The binder in this series covers a mixed surface on a bacterial dinitrogenase iron-molybdenum cofactor biosynthesis domain-containing protein. Nonpolar side chains from the target's strands lie beside the end of a helix, which runs into a loop with backbone groups available for hydrogen bonding. The binder is a nanobody, numbered sequentially along its chain rather than by an antibody scheme. All structures and binding outcomes here are computed, not measured.

Target sequence: MLEKVLKVGFPTNDEINVEEHFGHCKKFVVYSIKEGEITQKDILESPEHAPGVFPKFIKANNINVVITGGMGQRAIDLIKENGCQVILGAAGNIKEVLNNYLSGGLYSKGSPCTHNEAEHECEH

Starting binder sequence: QLQLVESGGGLVQAGGSMRLSCAASGTIEKYLVGWHRQAPGKQRELVAKIHLVRTDYDDSVKGRFTISRDNTKNTVYLQMNSLKVEDTAVYYCAAVIPFSPGWEYWGQGTQVTVSS

This is the structural model for those sequences.
């Protein structure tokens, strides 16, 4: 059985937290997932900021899912045209967000609220 | 708009097995998919869900039910073994993109009746 590798990309400035603005990040943390397990973590430098450059960067690096706080509609359209899934509204720790995504969480905006109902900040 | 159609239900004796199918009108791979059931007079409940390779089950069906997905057929299955009378319900398939507030697309349901 051929197993597909899923690459999940997070824009970031500190390699720890998801950046709110997709096109303004310094770096991307990219996790390679095979059979539900992290098999590789890559840290990529962001390309130059210019129209259309970030979506091309996503395609060139074979990223299948982009998880970020926000993204302009044009970039969303371009990324989706390449078959990449776009998840918005994410914030906080990249590893926690990744785990919530892999688990198929509901009731979330892609922030710490999706992994734990005890957070006061996520109440609402 | 994603459309879901359940099939495979019917009458089965307690202790028997049955497989339900949920055929999607389009690519199902990116969706969180769940099987739900509603017995007469009861609230609809999630019994199994699948996203990517991760699955989860309600305690009442663990070890007896198995959810699986065939992305080439855009179909999600529920294999039900060791069926009990209390498994009698209408079974519904539902799908949603992860990180959503609730289930978005629903099938019409398929009846499962377990006789003693």
């Amino acid at each position: 059985m051929l197993e597909k590798v899923l690459k999940v990309g997070f824009p970031t400035n500190d390699e720890i937290n998801v950046e709110e603005h997709f096109g303004h990040c310094k770096k991307f943390v990219v996790y390679s997932i095979k059979e539900g397990e992290i098999t590789q973590k890559d840290i990529l430098e962001s390309p130059e900021h210019a129209p259309g450059v970030f979506p091309k960067f996503i395609k060139a690096n074979n990223i299948n899912v982009v998880i970020t706080g926000g993204m302009g509609q044009r970039a969303i359209d371009l990324i989706k045209e390449n078959g990449c899934q776009v998840i918005l509204g994410a914030a906080g720790n990249i590893k926690e967000v990744l785990n919530n995504y892999l688990s198929g969480g509901l009731y979330s905006k892609g922030s710490p609220c999706t992994h734990n109902e005890a957070e006061h900040e996520c109440e609402h | 708009q994603l459309q879901l159609v359940e099939s495979g239900g019917g009458l089965v004796q307690a202790g028997g097995s049955m497989r339900l199918s949920c055929a999607a009108s389009g690519t199902i791979e990116k969706y969180l998919v769940g099987w739900h059931r509603q017995a007469p007079g009861k609230q609809r409940e999630l019994v199994a869900k699948i996203h990517l390779v991760r699955t989860d089950y309600d305690d009442s069906v663990k070890g007896r039910f198995t959810i699986s997905r065939d992305n080439t057929k855009n179909t999600v299955y529920l294999q039900m073994n060791s069926l009990k009378v209390e498994d009698t319900a209408v079974y519904y398939c539902a799908a949603v993109i992860p990180f959503s507030p609730g289930w978005e697309y629903w099938g019409q349901g398929t009846q499962v009746t377990v006789s003693s």

All three binding loops meet the target at the outset. In CDR1, Glu29 forms a salt bridge with target Lys4, and Leu32 rests against target Gly104 and Leu106. In CDR2, His51 and Arg54 meet the helix end, while Leu52 touches target Leu6. In CDR3, Phe99 reaches both strand and helix, the backbones of Phe99 and Ser100 hydrogen bond to those of target Gly105 and Tyr107, and Trp103 lies against target Leu106. Each variant is compared with its parent sequence, the best design up to that point.

## Variant 1: V96A

With V96A in CDR3, the modelled interface improves. Valine and alanine both only graze target Leu106, so the contacts do not explain the gain. Ala96 joins the parent sequence.

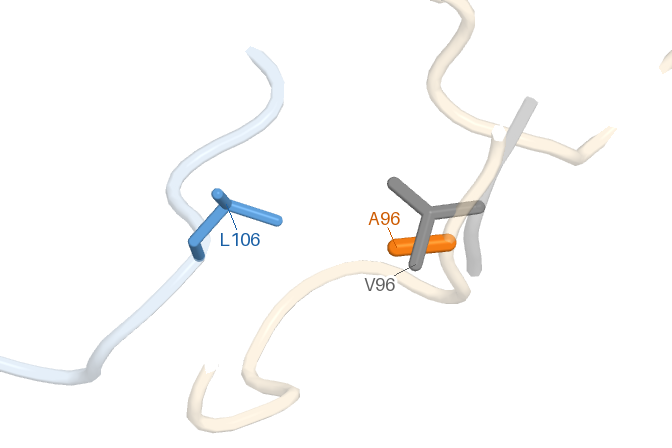
V96A beside target Leu106, with the old side chain in gray, the new one in orange and the target in blue. Each close-up shows one of several predicted models, with close polar atoms joined by dashes; only those that persist from model to model count as bonds in the text.

## Variant 2: S100M

S100M in CDR3 sends computed binding sharply down. Ser100 lightly touches target Leu106 and Tyr107, whereas the methionine variant has no reliable placement. A long side chain may be hard to accommodate beside this target loop. Serine stays.

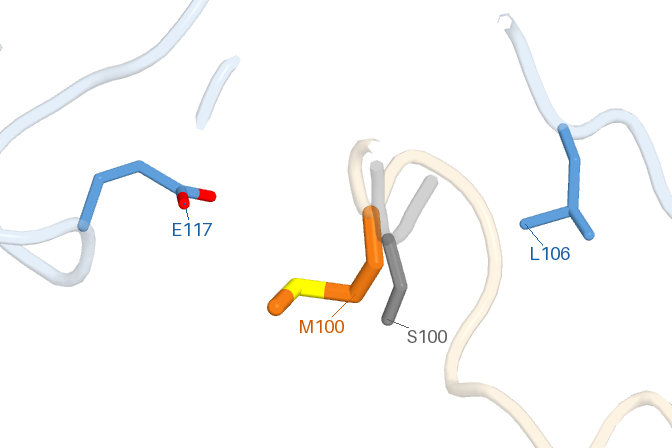
S100M with target Leu106 and Glu117.

## Variant 3: W103V

The CDR3 substitution W103V makes the modelled interface deteriorate severely. Trp103 lies against target Leu106, and with valine no convincing complex emerges. The small, branched side chain probably cannot replace the broad nonpolar face of the indole ring, and the parent keeps tryptophan.

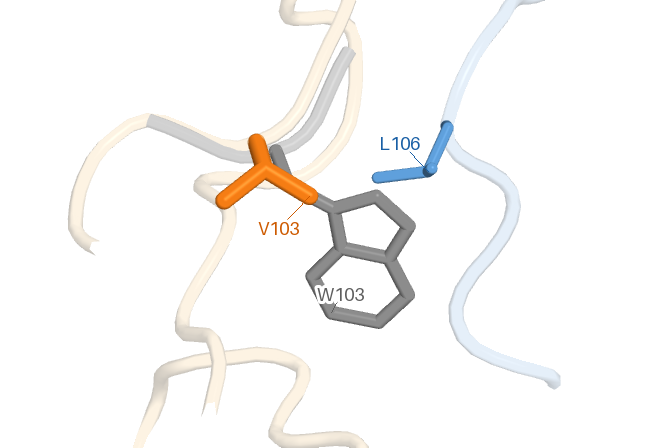
W103V laid onto the parent's pose, next to target Leu106.

## Variant 4: S100P

Computed binding goes down with S100P. The serine brushes target Leu106 and Tyr107, but the proline variant's position is uncertain. Proline restricts the backbone and lacks an amide hydrogen, either of which could hinder pairing with the target loop. It is not adopted.

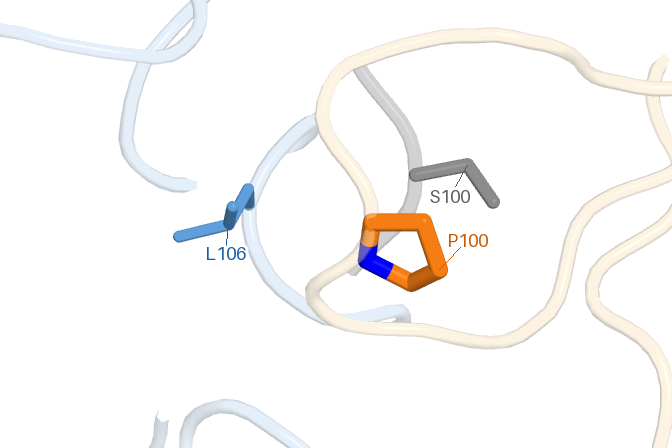
S100P near target Leu106.

## Variant 5: H51W

H51W in CDR2 leaves computed binding essentially unchanged. Both rings press against target Tyr101 and Gly104 and hydrogen bond to the Tyr101 backbone, although tryptophan lacks histidine's bond to the backbone of target Leu102.

Nearby, binder Leu52 gains contact with target Leu102, and binder Val53 with target Glu35. Binder Arg54 leaves Leu102 and trades its hydrogen bond to target Ser103 for packing. These gains and losses appear to cancel, and His51 remains.

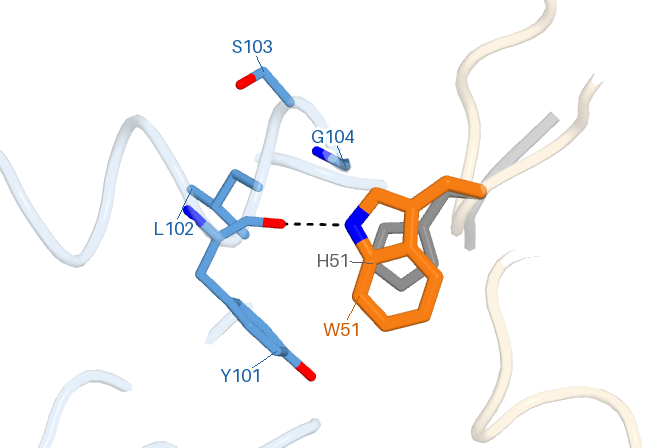
H51W with target Tyr101, Leu102, Ser103 and Gly104.

## Variant 6: H51V

With H51V at the same position, the modelled interface deteriorates greatly. Valine cannot make histidine's side-chain hydrogen bonds to the backbone of target Tyr101 and Leu102, and the variant cannot be placed with confidence. Together with the tryptophan result, this suggests that the helix end suits a flat ring bearing a hydrogen bond donor. The parent is unchanged.

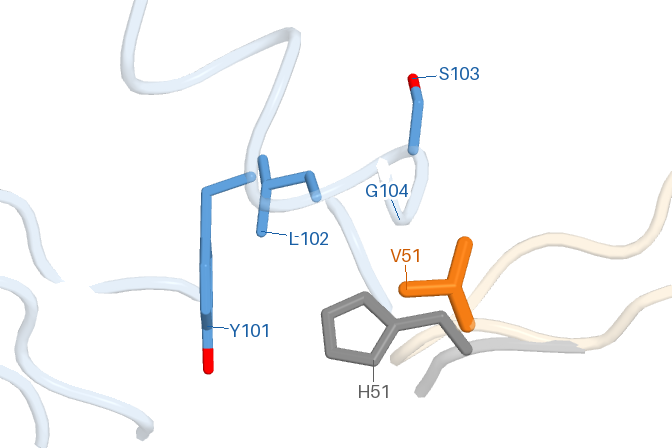
H51V laid onto the parent's pose, beside target Tyr101 through Gly104.

## Variant 7: F99W

F99W in CDR3 brings computed binding down. Phe99 nestles among target Ile87, Ala90, Val97, Asn100 and Tyr101, while the tryptophan variant has no dependable pose. The larger ring may be too bulky for this space between strand and helix, and it is not carried forward.

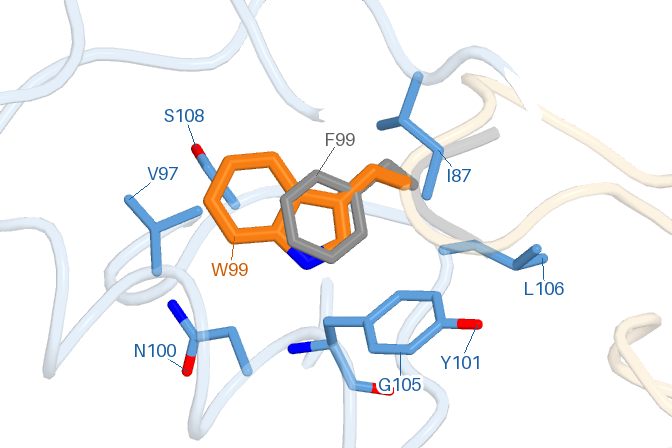
F99W among target residues including Ile87, Val97, Asn100 and Tyr101.

## Variant 8: K30L

K30L in CDR1 sends computed binding sharply up. Lys30 lies against target Gln85 and makes a backbone hydrogen bond to it. Leucine preserves both interactions and adds contact with target Leu6, so the likely benefit is a nonpolar partner for that strand residue in place of a charged side chain.

Elsewhere, binder Val53 gains contact with target Glu35, binder His51 loses its bond to target Leu102, and binder Arg54 loses its Leu102 contact and its bond to target Ser103. Leu30 enters the parent sequence alongside Ala96.

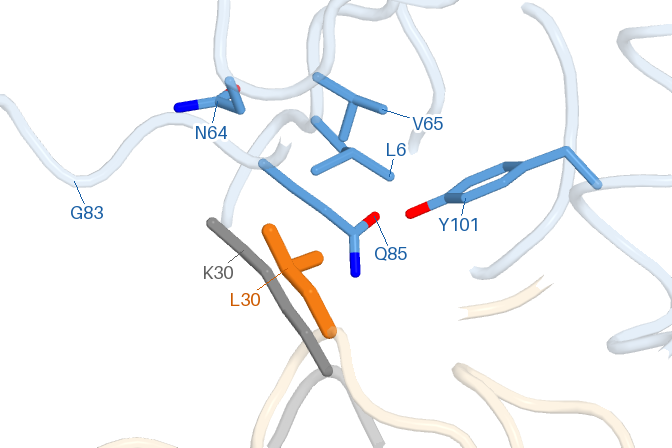
K30L with target residues including Leu6, Val65 and Gln85.

## Variant 9: F99H

The modelled interface deteriorates with F99H. Histidine keeps the backbone bond to target Gly105 and the contacts with Ile87 and Tyr101, but gives up those with Val97, Asn100 and Tyr107. A polar ring seems a poorer match for this largely nonpolar site. The variant is set aside.

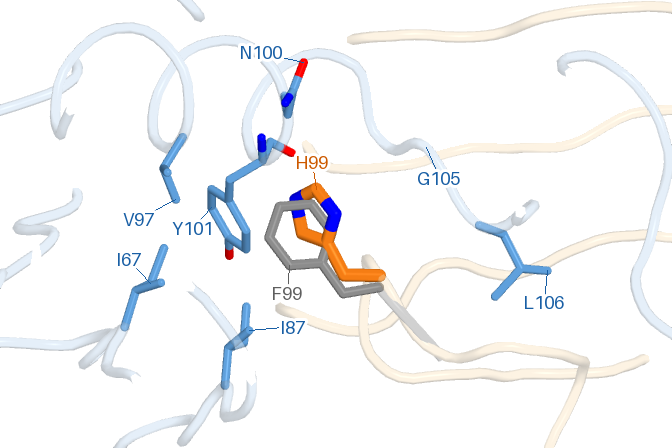
F99H amid target residues including Ile87, Val97, Tyr101 and Gly105.

## Variant 10: P101R

After P101R in CDR3, computed binding stays about level. Pro101 only skims target Tyr107. Arginine makes fuller contact with that tyrosine, but binder Phe99 loses its own contact with it, so the exchange may bring no net benefit. The parent retains proline.

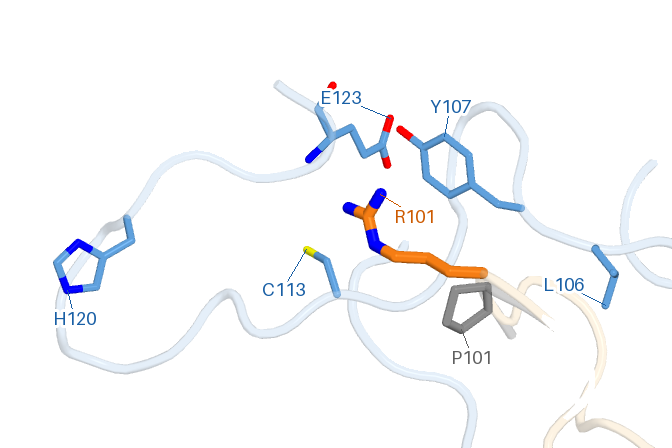
P101R with target Leu106, Tyr107, Cys113, His120 and Glu123.

## Variant 11: E29Y

Computed binding goes down when CDR1 carries E29Y. Glu29 rests against target Lys4 and forms a salt bridge with it, whereas the uncharged tyrosine merely grazes target Glu3 and Leu6. Binder Leu52 gains contacts with target Tyr101 and Leu102, and binder Val53 with target Gly36, but these apparently do not make up for the charge pair. Glu29 stays.

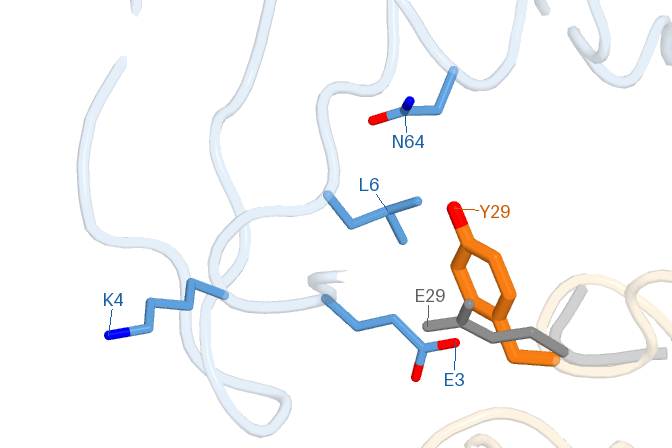
E29Y with target Glu3, Lys4, Leu6 and Asn64.

## Variant 12: S100P with Leu30

S100P, now in the parent containing Leu30, makes the modelled interface deteriorate markedly. Serine's light contacts with target Leu106 and Tyr107 give way to a glancing one with Ser111, and the binder shifts. Binder Leu30 separates from target Leu6, and binder Phe99 from target Tyr107. A local backbone constraint thus seems able to disturb another loop as well. Serine is retained.

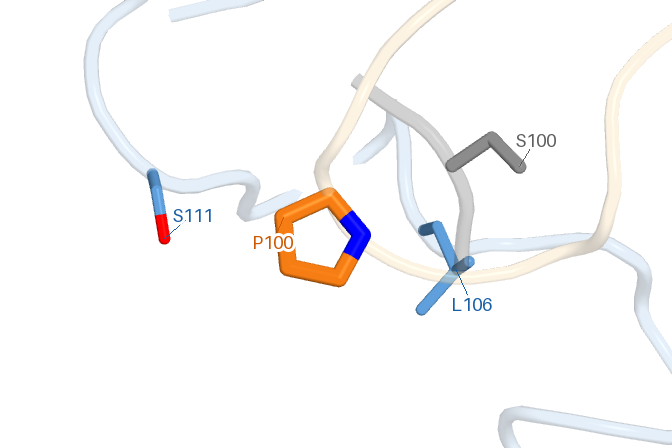
S100P with target Leu106 and Ser111.

## Variant 13: S100D

With S100D, computed binding goes down. Aspartate still brushes target Leu106 but no longer touches Tyr107, a small difference that explains little. Taken with methionine and proline, it suggests that this position prefers a small, uncharged residue with an ordinary backbone. Ser100 stays in the parent.

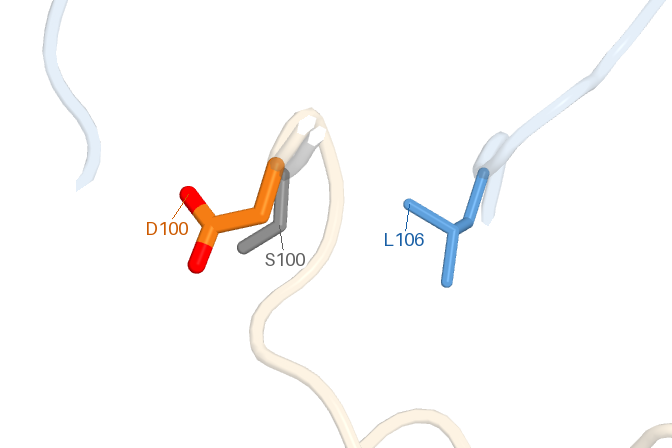
S100D beside target Leu106.

## Variant 14: P98L

The modelled interface deteriorates severely with P98L in CDR3. Pro98 sits against target Tyr101, and the leucine variant finds no well-defined pose. Proline may both fit the aromatic ring and hold the loop in shape, so it is plausible that the more flexible leucine serves neither purpose. The parent stands.

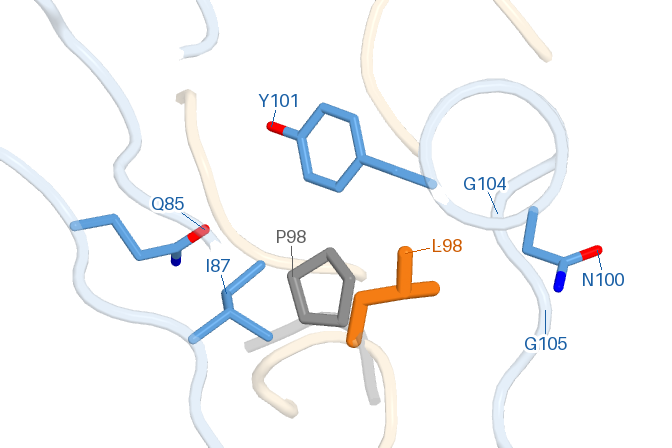
P98L with target residues including Gln85, Ile87 and Tyr101.

## Variant 15: F99L

Computed binding goes up with F99L. Leucine keeps the contacts with target Ile87, Asn100 and Tyr101 and the backbone bond to Gly105. It loses target Val97 and Tyr107 but reaches Ile67, while binder Ile97 gains contact with target Ile87.

Given the tryptophan and histidine results, the site appears to favor a moderately sized nonpolar side chain, with no need for an aromatic ring. Leu99 joins Leu30 and Ala96 in the parent sequence.

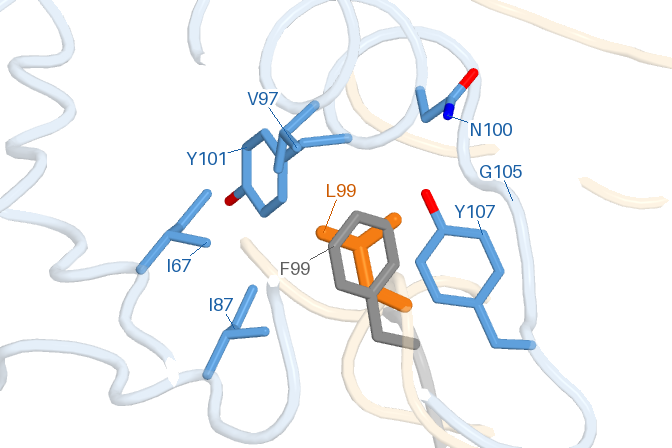
F99L among target residues including Ile67, Ile87, Asn100 and Tyr101.

## Variant 16: L99W

L99W drives computed binding steeply down. Tryptophan holds on to target Ile87, Asn100 and the Gly105 backbone bond, but exchanges Ile67 and Tyr101 for Ala90 and Val97. Binder Leu30 also gains target Val65, and binder Leu32 gains target Gly105. Added contacts need not mean a better fit, and the bulky ring probably sits less well than leucine, which is kept.

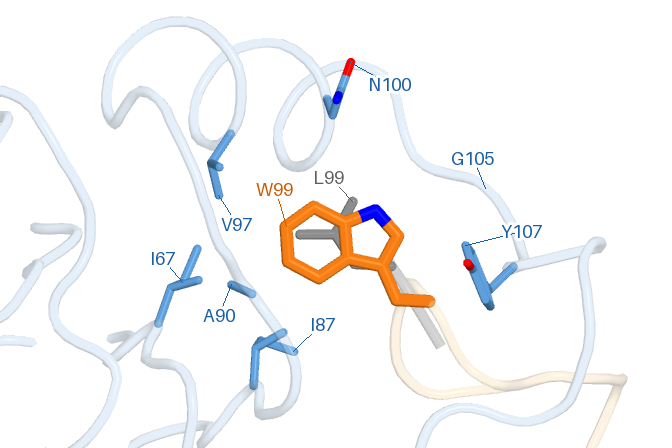
L99W among target residues including Ile67, Ile87, Ala90 and Val97.

## Variant 17: P98L with Leu99

When P98L is made next to Leu99, the modelled interface again deteriorates greatly. The proline that rests on target Tyr101 is removed, and no trustworthy pose results. The preference for Pro98 holds with either neighbor, and it remains in the parent.

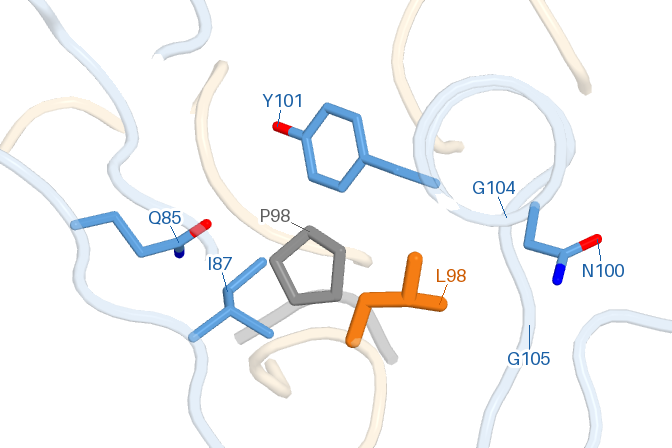
P98L near target residues including Asn100, Tyr101 and Gly105.

## Variant 18: W103A

W103A takes computed binding far down. Trp103 covers target Leu106, whereas alanine makes no lasting target contact and the binder moves. Binder Leu99 loses target Ile67, and the backbone bonds from binder Leu99 and Ser100 to target Gly105 and Tyr107 disappear. As valine also fares poorly here, the large ring probably braces CDR3 against the target loop. Tryptophan stays.

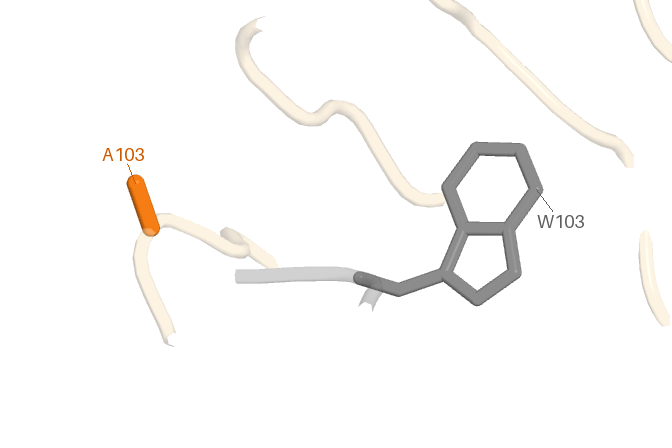
W103A with the parent binder laid onto the new pose, where no target residue is close enough to be drawn.

## Variant 19: L52W

With L52W in CDR2, the modelled interface deteriorates sharply. Leu52 contacts target Leu6, and tryptophan additionally reaches Ile33, Gly36, Tyr101 and Leu102. However, the binder changes position, its Leu99 leaves target Ile67, and its Ser100 loses the backbone bond to target Tyr107. Making room for the ring seems to pull CDR3 out of place, and the parent keeps leucine.

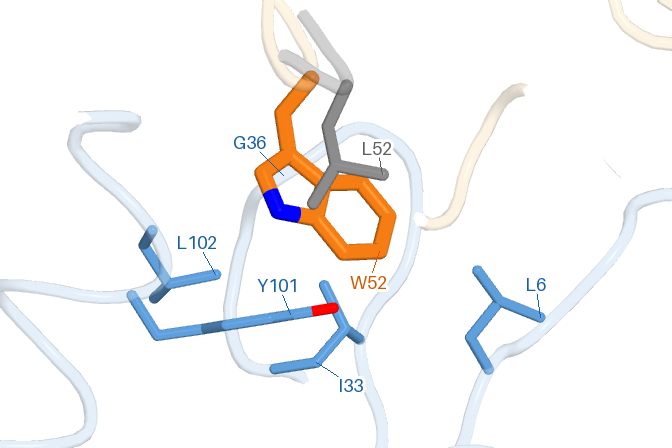
L52W with target Leu6, Ile33, Gly36, Tyr101 and Leu102.

## What the target wants from a binder

The best design overall carries K30L, V96A and F99L. Its interface is confidently predicted, and its computed binding is far better than that of the start.

Final binder sequence: QLQLVESGGGLVQAGGSMRLSCAASGTIELYLVGWHRQAPGKQRELVAKIHLVRTDYDDSVKGRFTISRDNTKNTVYLQMNSLKVEDTAVYYCAAAIPLSPGWEYWGQGTQVTVSS

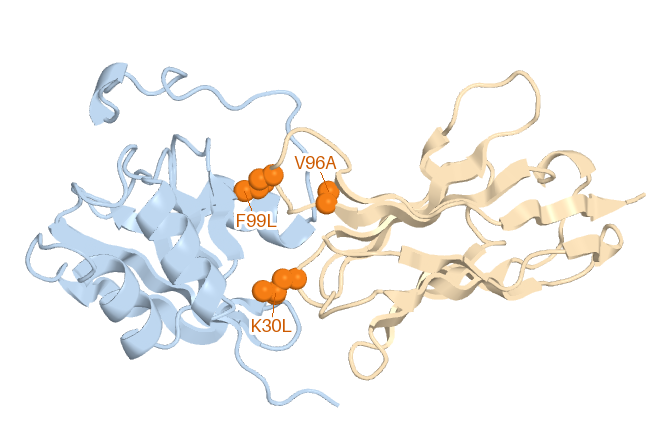
The whole final complex, with the target in pale blue, the binder in pale orange and the side chains of Leu30, Ala96 and Leu99 as orange spheres.

The predictions favor medium-sized nonpolar side chains facing the target's strands: binder Leu30 and Leu52 against target Leu6, and binder Leu99 against target Ile67 and Ile87. At the helix end, they favor binder Pro98 against target Tyr101, along with a hydrogen-bonding ring, histidine or tryptophan, at binder position 51.

Along the target loop, the preferred arrangement pairs the backbones of binder Leu99 and Ser100 with target Gly105 and Tyr107, while the large ring of binder Trp103 covers target Leu106. A negative charge at binder position 29 complements target Lys4. Alanine is favored over valine at binder position 96 for reasons the contacts leave open, and binder position 101 accepts either proline or arginine.

On the binder, the predictions argue against tryptophan at 52 or 99, a polar ring at 99, small aliphatic residues at 51 or 103, leucine at 98, and a long, charged or backbone-constraining residue at 100. Extra local contacts are not favored when they come at the expense of how CDR3 sits on the target.